User: What surface does this 84-residue minibinder cover on its target, a Sel1 repeat family protein from Halomonas sp. PGE1?

Target: MVEKDYEEAVKWYRASADQGLDEGQNALASMYFYGQGVSKDYQKARDLYLLAAEQGNFESQKMLGDIFYQGIGVAQNYEESVKWYRLSAEQGYDLAQVMLSILYGQGRGVKRNFVIAHMLANLAAAQGNENGRRLRDTSERELTFEQIAEAQMLSSEWQPGMTIPTETSTWP

Starting binder: KKKKKKSSDSDGDDEVDEDLSVDEQYALILRSVRVEDRLEQRVFDALLNGDDSVFDDATFSSKALARALARRERVLARLKRRQQ

Structure prediction before any mutation:
Amino acid sequence: MVEKDYEEAVKWYRASADQGLDEGQNALASMYFYGQGVSKDYQKARDLYLLAAEQGNFESQKMLGDIFYQGIGVAQNYEESVKWYRLSAEQGYDLAQVMLSILYGQGRGVKRNFVIAHMLANLAAAQGNENGRRLRDTSERELTFEQIAEAQMLSSEWQPGMTIPTETSTWP
Amino acid sequence: KKKKKKSSDSDGDDEVDEDLSVDEQYALILRSVRVEDRLEQRVFDALLNGDDSVFDDATFSSKALARALARRERVLARLKRRQQ
């Protein structure tokens, strides 16, 4: 029955995706991505994630970030990964805020900026994300007190729907 | 040869205290993030198939379970809305 349950789920997700529902597109994309109820197909997964992500589905935006970060079925592209993680993080998705914090801390796809990494880590930590707390502590090792104060100010003023800065005043 | 460095003190001292570089710490955290994402997906799949034993499995973190439950409820609510 377990394998039949996955095949049944795929039928429901396909019907939902065909109706243009972003959650159905995201769920069906995940089935192709992991090979659950269908044969694994990264290109179909990516196309479906893109349809959902263009509707604002923050889980699909985060998955597109992962796909380009790791080069799954496409050439690795950190700049494209940053673009998708940023869209998801700006909606308040803590898993995307964690990944974007890592990218700013590594300087991949963006110029390294530990103030922005710390800001994003604060946003994720405020949602109870343990990796957000670890990223905050890690980025603090590289910051002056003035730079930490800027990161804290930026996160305290931030709400979902606001942009995440690409430059900060205390970071050279 | 200078014996200065085994980076940790290998004299049987169990201190694990060699600080990772910031780059190594980011790499370590990223690996943890990937592991946690896979665990959440496994819990979500089990919940989607009606396997309630995940509530009693001490190997899953309470955060992975809570996140998987929230994800399932969002999916179900959206699917029910489209049927109406």

Advisor: It covers a long, mostly helical face. Binder helix 1 lies across a nonpolar patch around target Met99, Ile102 and Leu135 and continues toward target Tyr34 and Tyr13. Helix 3 presents arginines to the target's acidic Asp22, Glu23, Glu59 and Asp94. All structures and binding effects here are computed predictions, not laboratory measurements.

User: What do the binder mutations E36Q, L48F and V75R do?

Advisor: On helix 1, Glu36 hydrogen-bonds to target Asn131 and Leu48 rests on target Tyr13; on helix 3, Val75 grazes target Tyr13 and Glu23. The variant is predicted to bind about as tightly as the start, which remains the current lead. Gln36 keeps the bond, Phe48 moves to target Tyr6 and Ala9, and Arg75 hardly engages, suggesting an even trade.

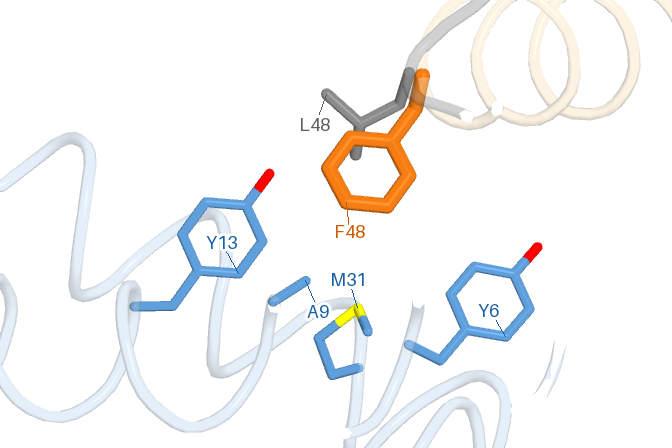
L48F near target Tyr6, Ala9 and Tyr13, with the old side chain gray, the new one orange and target residues blue. Only one of the repeated predictions is pictured each time, with dashes for its possible hydrogen bonds; the text follows the consensus of the predictions, so the two can differ.

User: How about L30Y, R34F and N49E, all on helix 1?

Advisor: Leu30 sits against target Tyr69, Met99 and Ile102. Arg34 forms a salt bridge with target Asp66, and Asn49 skims target Tyr6. This variant is predicted to bind more weakly. Tyr30 and Glu49 add hydrogen bonds to target Gln70 and Tyr6, while Phe34 loses the bridge. The added bonds may not repay the cost of shedding water.

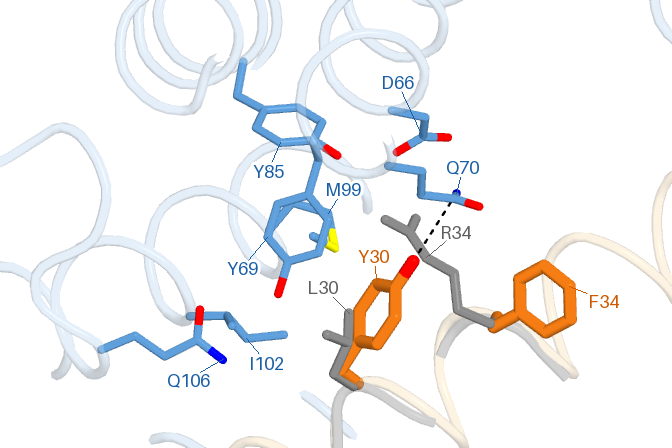
L30Y and R34F beside target Asp66, Tyr69, Gln70 and Met99.

User: And L30F, K63P and R67V?

Advisor: Leu30 occupies the nonpolar patch. On helix 3, Lys63 bonds to the backbone of target Gly128, and Arg67 pairs with target Asp94. Weaker binding is predicted. Phe30 keeps the same neighbours, but Pro63 and Val67 disengage. Those losses, or proline straining the helix, could be responsible.

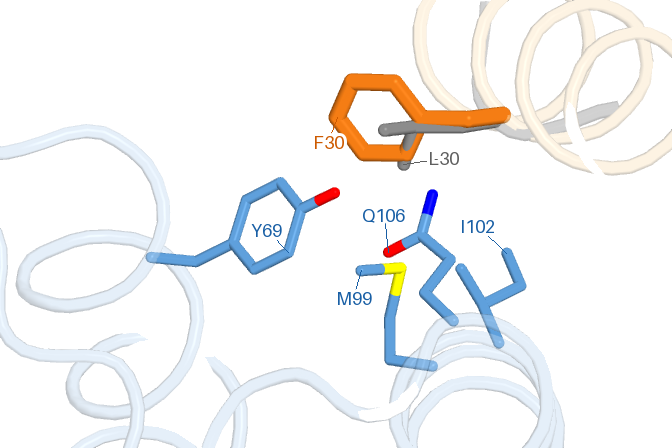
L30F with target Tyr69, Met99 and Ile102.

User: What happens with I29Q, L30I and R34T?

Advisor: Helix 1's Ile29 touches target Asn131, Arg134 and Leu135, Leu30 meets the patch, and Arg34 bridges to target Asp66. The variant is predicted to bind far more weakly. Gln29 trades target Asn131 for a hydrogen bond to Thr138, Ile30 retains its partners, and Thr34 has none. These contacts alone don't explain so large a drop.

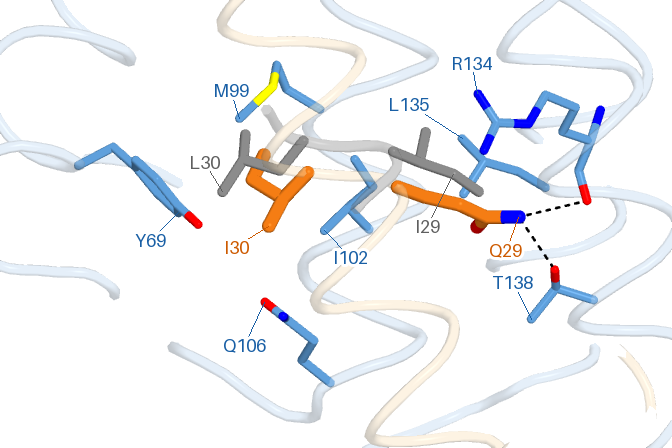
L30I and I29Q among target Met99, Ile102, Leu135 and Thr138.

User: What about V22L, R34N and R74L?

Advisor: Val22, early in helix 1, contacts target Phe114 and Glu142. Arg34 pairs with target Asp66, and helix 3's Arg74 with target Glu23 and Glu59. The prediction is weaker binding. The binder shifts, with Leu22 keeping its neighbours and Asn34 and Leu74 falling out of contact. Removing two positive charges facing acidic residues plausibly hurts.

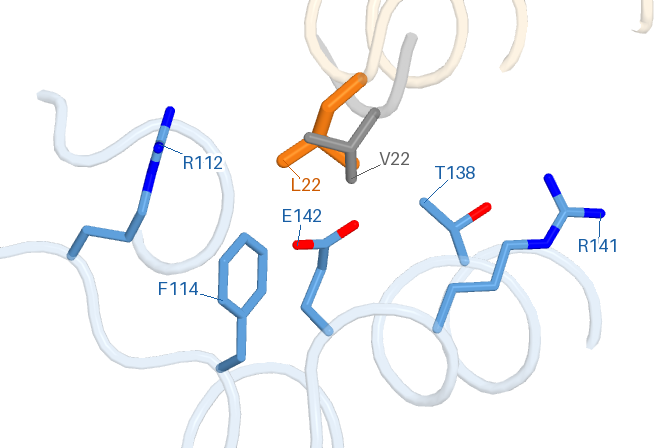
V22L near target Phe114 and Glu142.

User: How do Y26H, L48I and R82Y fare?

Advisor: Tyr26 on helix 1 spreads over target Ile102, Gly105, Phe114 and their neighbours. Leu48 meets target Tyr13, and Arg82 on helix 3 meets target Gln19 and Leu21. Predicted binding is essentially unchanged. His26 retains target Ile102 and Gly105, Ile48 loosens, and Tyr82 preserves the old contacts. A smaller ring at 26 apparently suffices.

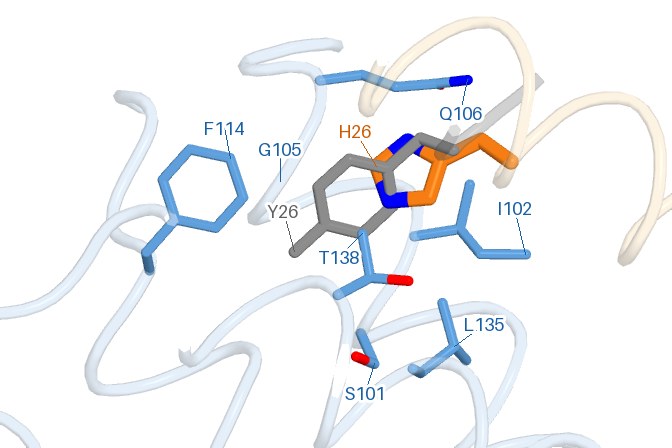
Y26H with target Ile102, Gly105 and Phe114.

User: And D37Y, N49R and R71E?

Advisor: Helix 1's Asp37 pairs with target Lys62, Asn49 brushes target Tyr6, and helix 3's Arg71 pairs with target Glu59. This combination is predicted to bind much more weakly. Tyr37 reaches target Tyr34 and Met63, and Arg49 target Val2, but both salt bridges vanish. Glu71 makes no lasting contact, perhaps repelled by the acidic surface.

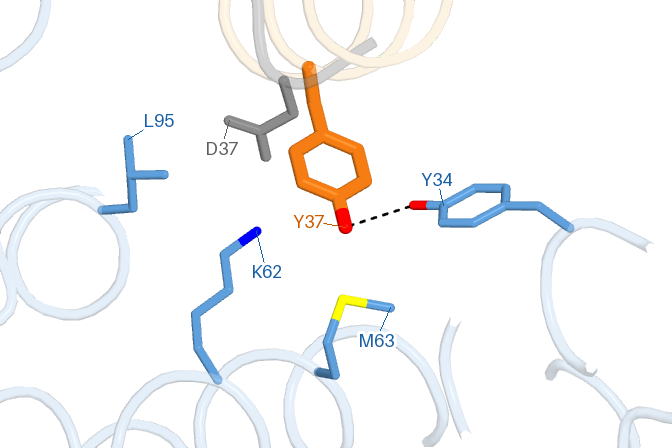
D37Y beside target Tyr34, Lys62 and Met63.

User: What follows from R34V, E36A and E40Q?

Advisor: Arg34 bridges to target Asp66, Glu36 bonds to target Asn131, and Glu40, further along helix 1, just reaches target Leu95. The variant is expected to bind about as tightly as the current lead. None of the replacements holds a contact. Arg34 thus seems dispensable, possibly because repulsion from nearby target Lys62 offsets its bridge.

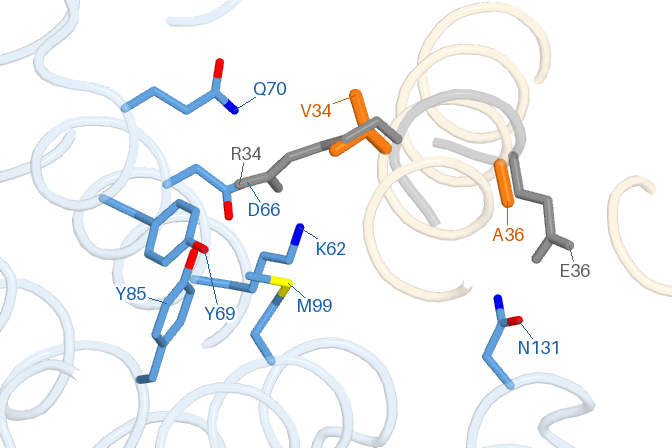
R34V and E36A near target Lys62, Asp66 and Asn131.

User: How about L20M, V22M and R67A?

Advisor: Loop residue Leu20 bonds through its backbone to target Arg141, Val22 touches target Phe114 and Glu142, and Arg67 pairs with target Asp94. Modelled binding stays about level. Met20 and Ala67 disengage as the binder shifts. Met22 adds target Thr138, and binder Gln25 bonds to target Thr138 and Arg141, which may compensate.

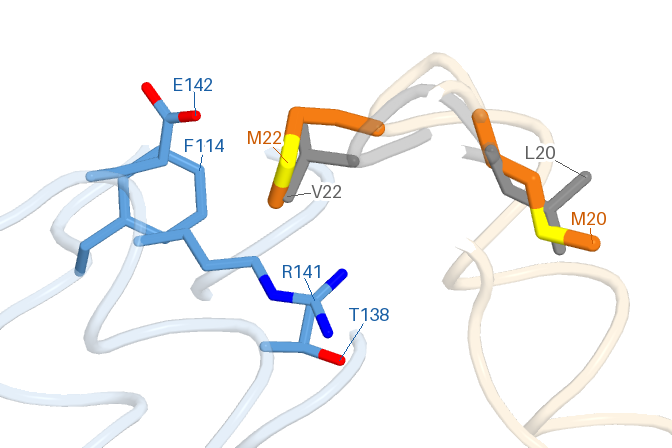
V22M and L20M with target Phe114, Thr138, Arg141 and Glu142.

User: What do L20Q, I29Q and Q83M do?

Advisor: Leu20 bonds to target Arg141, Ile29 lies against target Asn131, Arg134 and Leu135, and Gln83 on helix 3 touches target Trp12. Little change in binding is predicted. Gln20 loses its bond, Gln29 gains one to target Thr138, and Met83 stays on target Trp12. Glutamine at 29 looks tolerable in this setting.

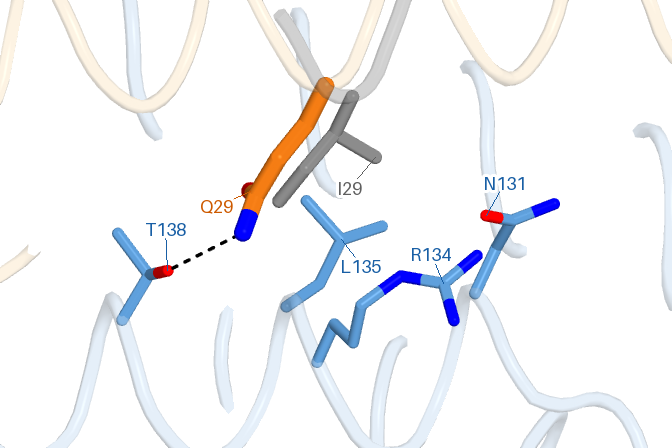
I29Q among target Asn131, Arg134, Leu135 and Thr138.

User: And I29V, Q41F and L79M?

Advisor: Ile29 has those same partners, helix 1's Gln41 touches target Tyr34, and helix 3's Leu79 touches target Tyr13. This variant is predicted to bind more tightly and becomes the current lead, carrying all three mutations forward. In a shifted pose, Val29 keeps its neighbours, Phe41 covers target Ser30, Met31, Tyr34 and Gln36, and Met79 spans target Trp12, Tyr13 and Glu23. Broader packing by the ring and the flexible methionine probably helps, though neither is tested alone.

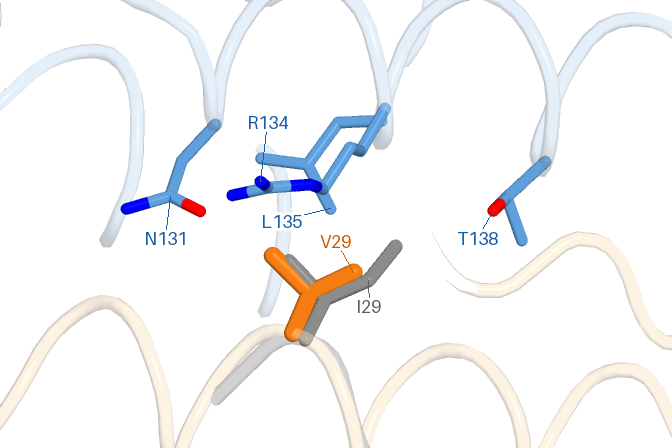
I29V beside target Asn131, Arg134 and Leu135.

User: What about R34Y, E40Q and R71L?

Advisor: In the current lead, Arg34 pairs with target Asp66, Glu40 touches target Leu95, and Arg71 now engages target Tyr93 and Asp94. Far weaker binding is predicted. Tyr34 of the binder touches target Gln70, Gln40 loosens, and Leu71 loses contact. This second large drop without Arg71 suggests that its charge matters.

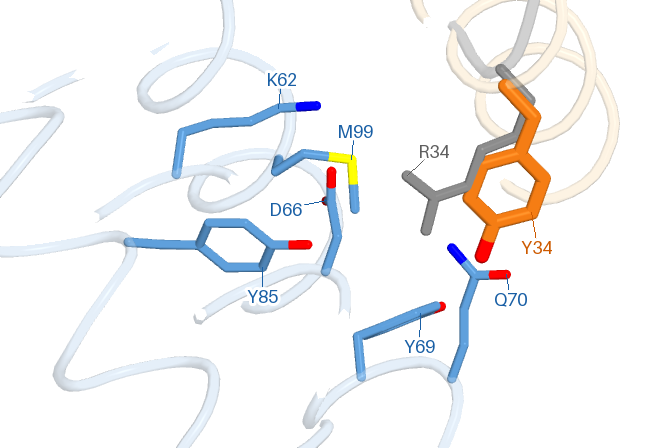
R34Y near target Lys62, Asp66 and Gln70.

User: How do V33S, L48F and L76G fare?

Advisor: Helix 1's Val33 nestles against target Val98, Met99 and Asn131. Leu48 touches target Trp12 and Tyr13, and helix 3's Leu76 shares that tryptophan. The variant is predicted to bind more weakly. The pose moves, Ser33 scarcely makes contact, Phe48 keeps only target Tyr13, and Gly76 disengages. Lost nonpolar packing is a likely cause, and glycine may also loosen the helix.

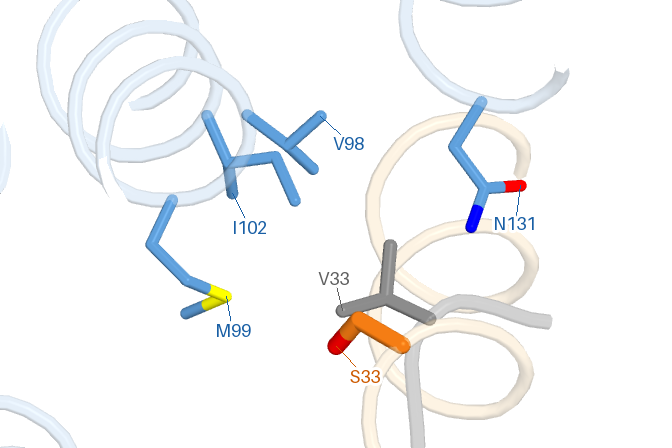
V33S with target Val98, Met99 and Asn131.

User: And D14E, Y26D and Q83A?

Advisor: Loop residue Asp14 pairs with target Arg134, Tyr26 covers target Ile102, Phe114 and Leu135, and Gln83 hydrogen-bonds to target Trp12. Binding is predicted to be much weaker. Glu14 loses the bridge, and Ala83 hardly reaches the target. Asp26 retains target Ile102 and bonds to Gln106 there. Since histidine is tolerated at 26, a ringless, charged side chain on this nonpolar surface may be the problem.

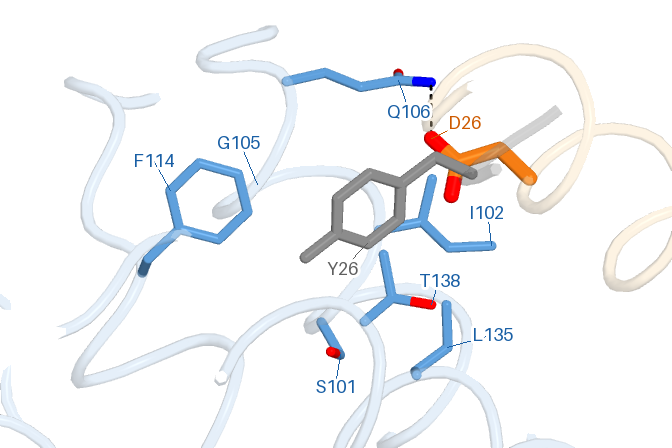
Y26D among target Ile102, Gln106, Phe114 and Leu135.

User: What happens with L30I, R34Y and L48M?

Advisor: Leu30 sits on the nonpolar patch, Arg34 lies by target Asp66 and Lys62, and Leu48 touches target Trp12 and Tyr13. Predicted to bind more tightly, this variant becomes the current lead with all three mutations. The binder resettles: Ile30 keeps its partners, binder Tyr34 meets the target's own Tyr34, and Met48 stays on target Tyr13. The aromatic pairing may help, but L30I and R34Y each also appear in variants with far weaker predicted binding, so context seems decisive.

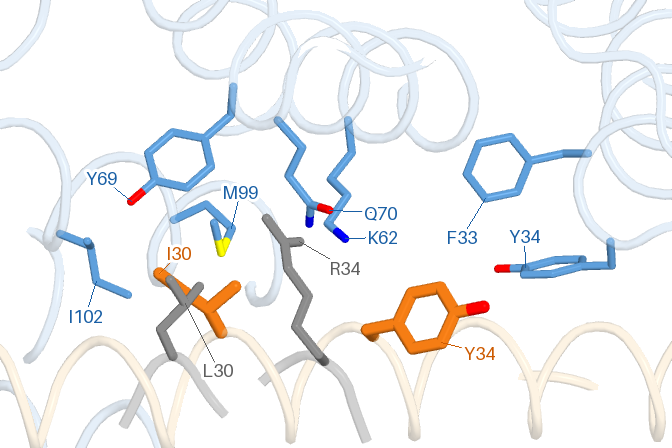
L30I and R34Y beside target Tyr34, Tyr69, Met99 and Ile102.

User: How about Q25H, V29Q and R74L?

Advisor: Helix 1's Gln25 grazes target Thr138 and Arg141, Val29 contacts target Ile102, Asn131 and Leu135, and Arg74 engages target Phe58 and Glu59. The variant is predicted to bind far more weakly. His25 gains a bond to target Arg141, but Gln29 leaves target Ile102, Leu74 loses the salt bridge, and the two Tyr34 rings part. Lost charge pairing and packing probably outweigh the new bond.

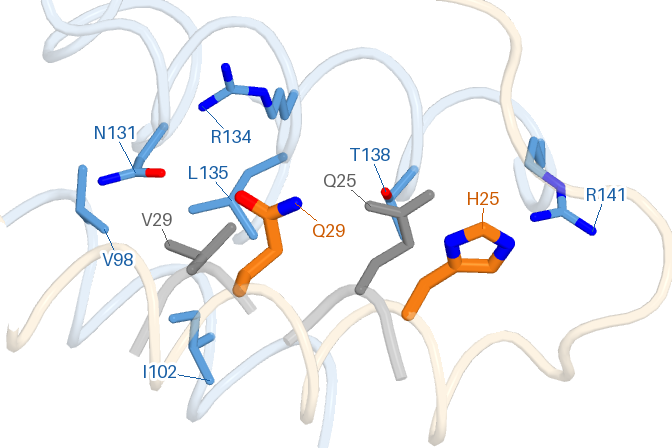
V29Q and Q25H near target Ile102, Leu135, Thr138 and Arg141.

User: Which design comes out best, and what does this target want?

Advisor: The best carries I29V, L30I, R34Y, Q41F, L48M and L79M. It is predicted to bind far more tightly than the start, with a confidently modelled interface.

Its sequence: KKKKKKSSDSDGDDEVDEDLSVDEQYALVIRSVYVEDRLEFRVFDALMNGDDSVFDDATFSSKALARALARRERVLARMKRRQQ

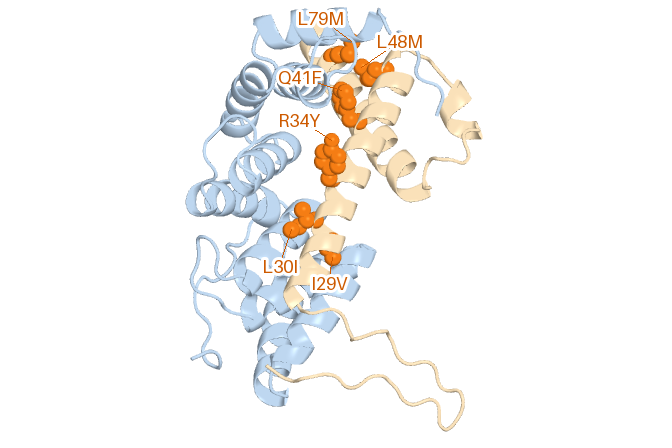
The final complex, with the target pale blue, the binder pale orange and side chains that differ from the start as orange spheres.

Because the mutations come in groups, preferences at single positions are inferences. On binder helix 1, the predictions favor a ring at 26 and compact nonpolar side chains at 29, 30 and 33, facing target Met99, Ile102 and Leu135. They also favor phenylalanine at 41 and, in the right context, tyrosine at 34, both against target Tyr34. Methionines at 48 and 79 suit target Tyr13 and Trp12. On helix 3, they favor keeping Arg71 and Arg74 opposite the acidic surface around target Glu59.

Binder positions 20, 36, 67 and 82 look more forgiving. The predictions argue against a negative charge at 26 or 71, stripping nonpolar bulk from 33 and 76, putting proline or glycine into helix 3, and giving up packing or the Arg71 and Arg74 salt bridges for an extra hydrogen bond.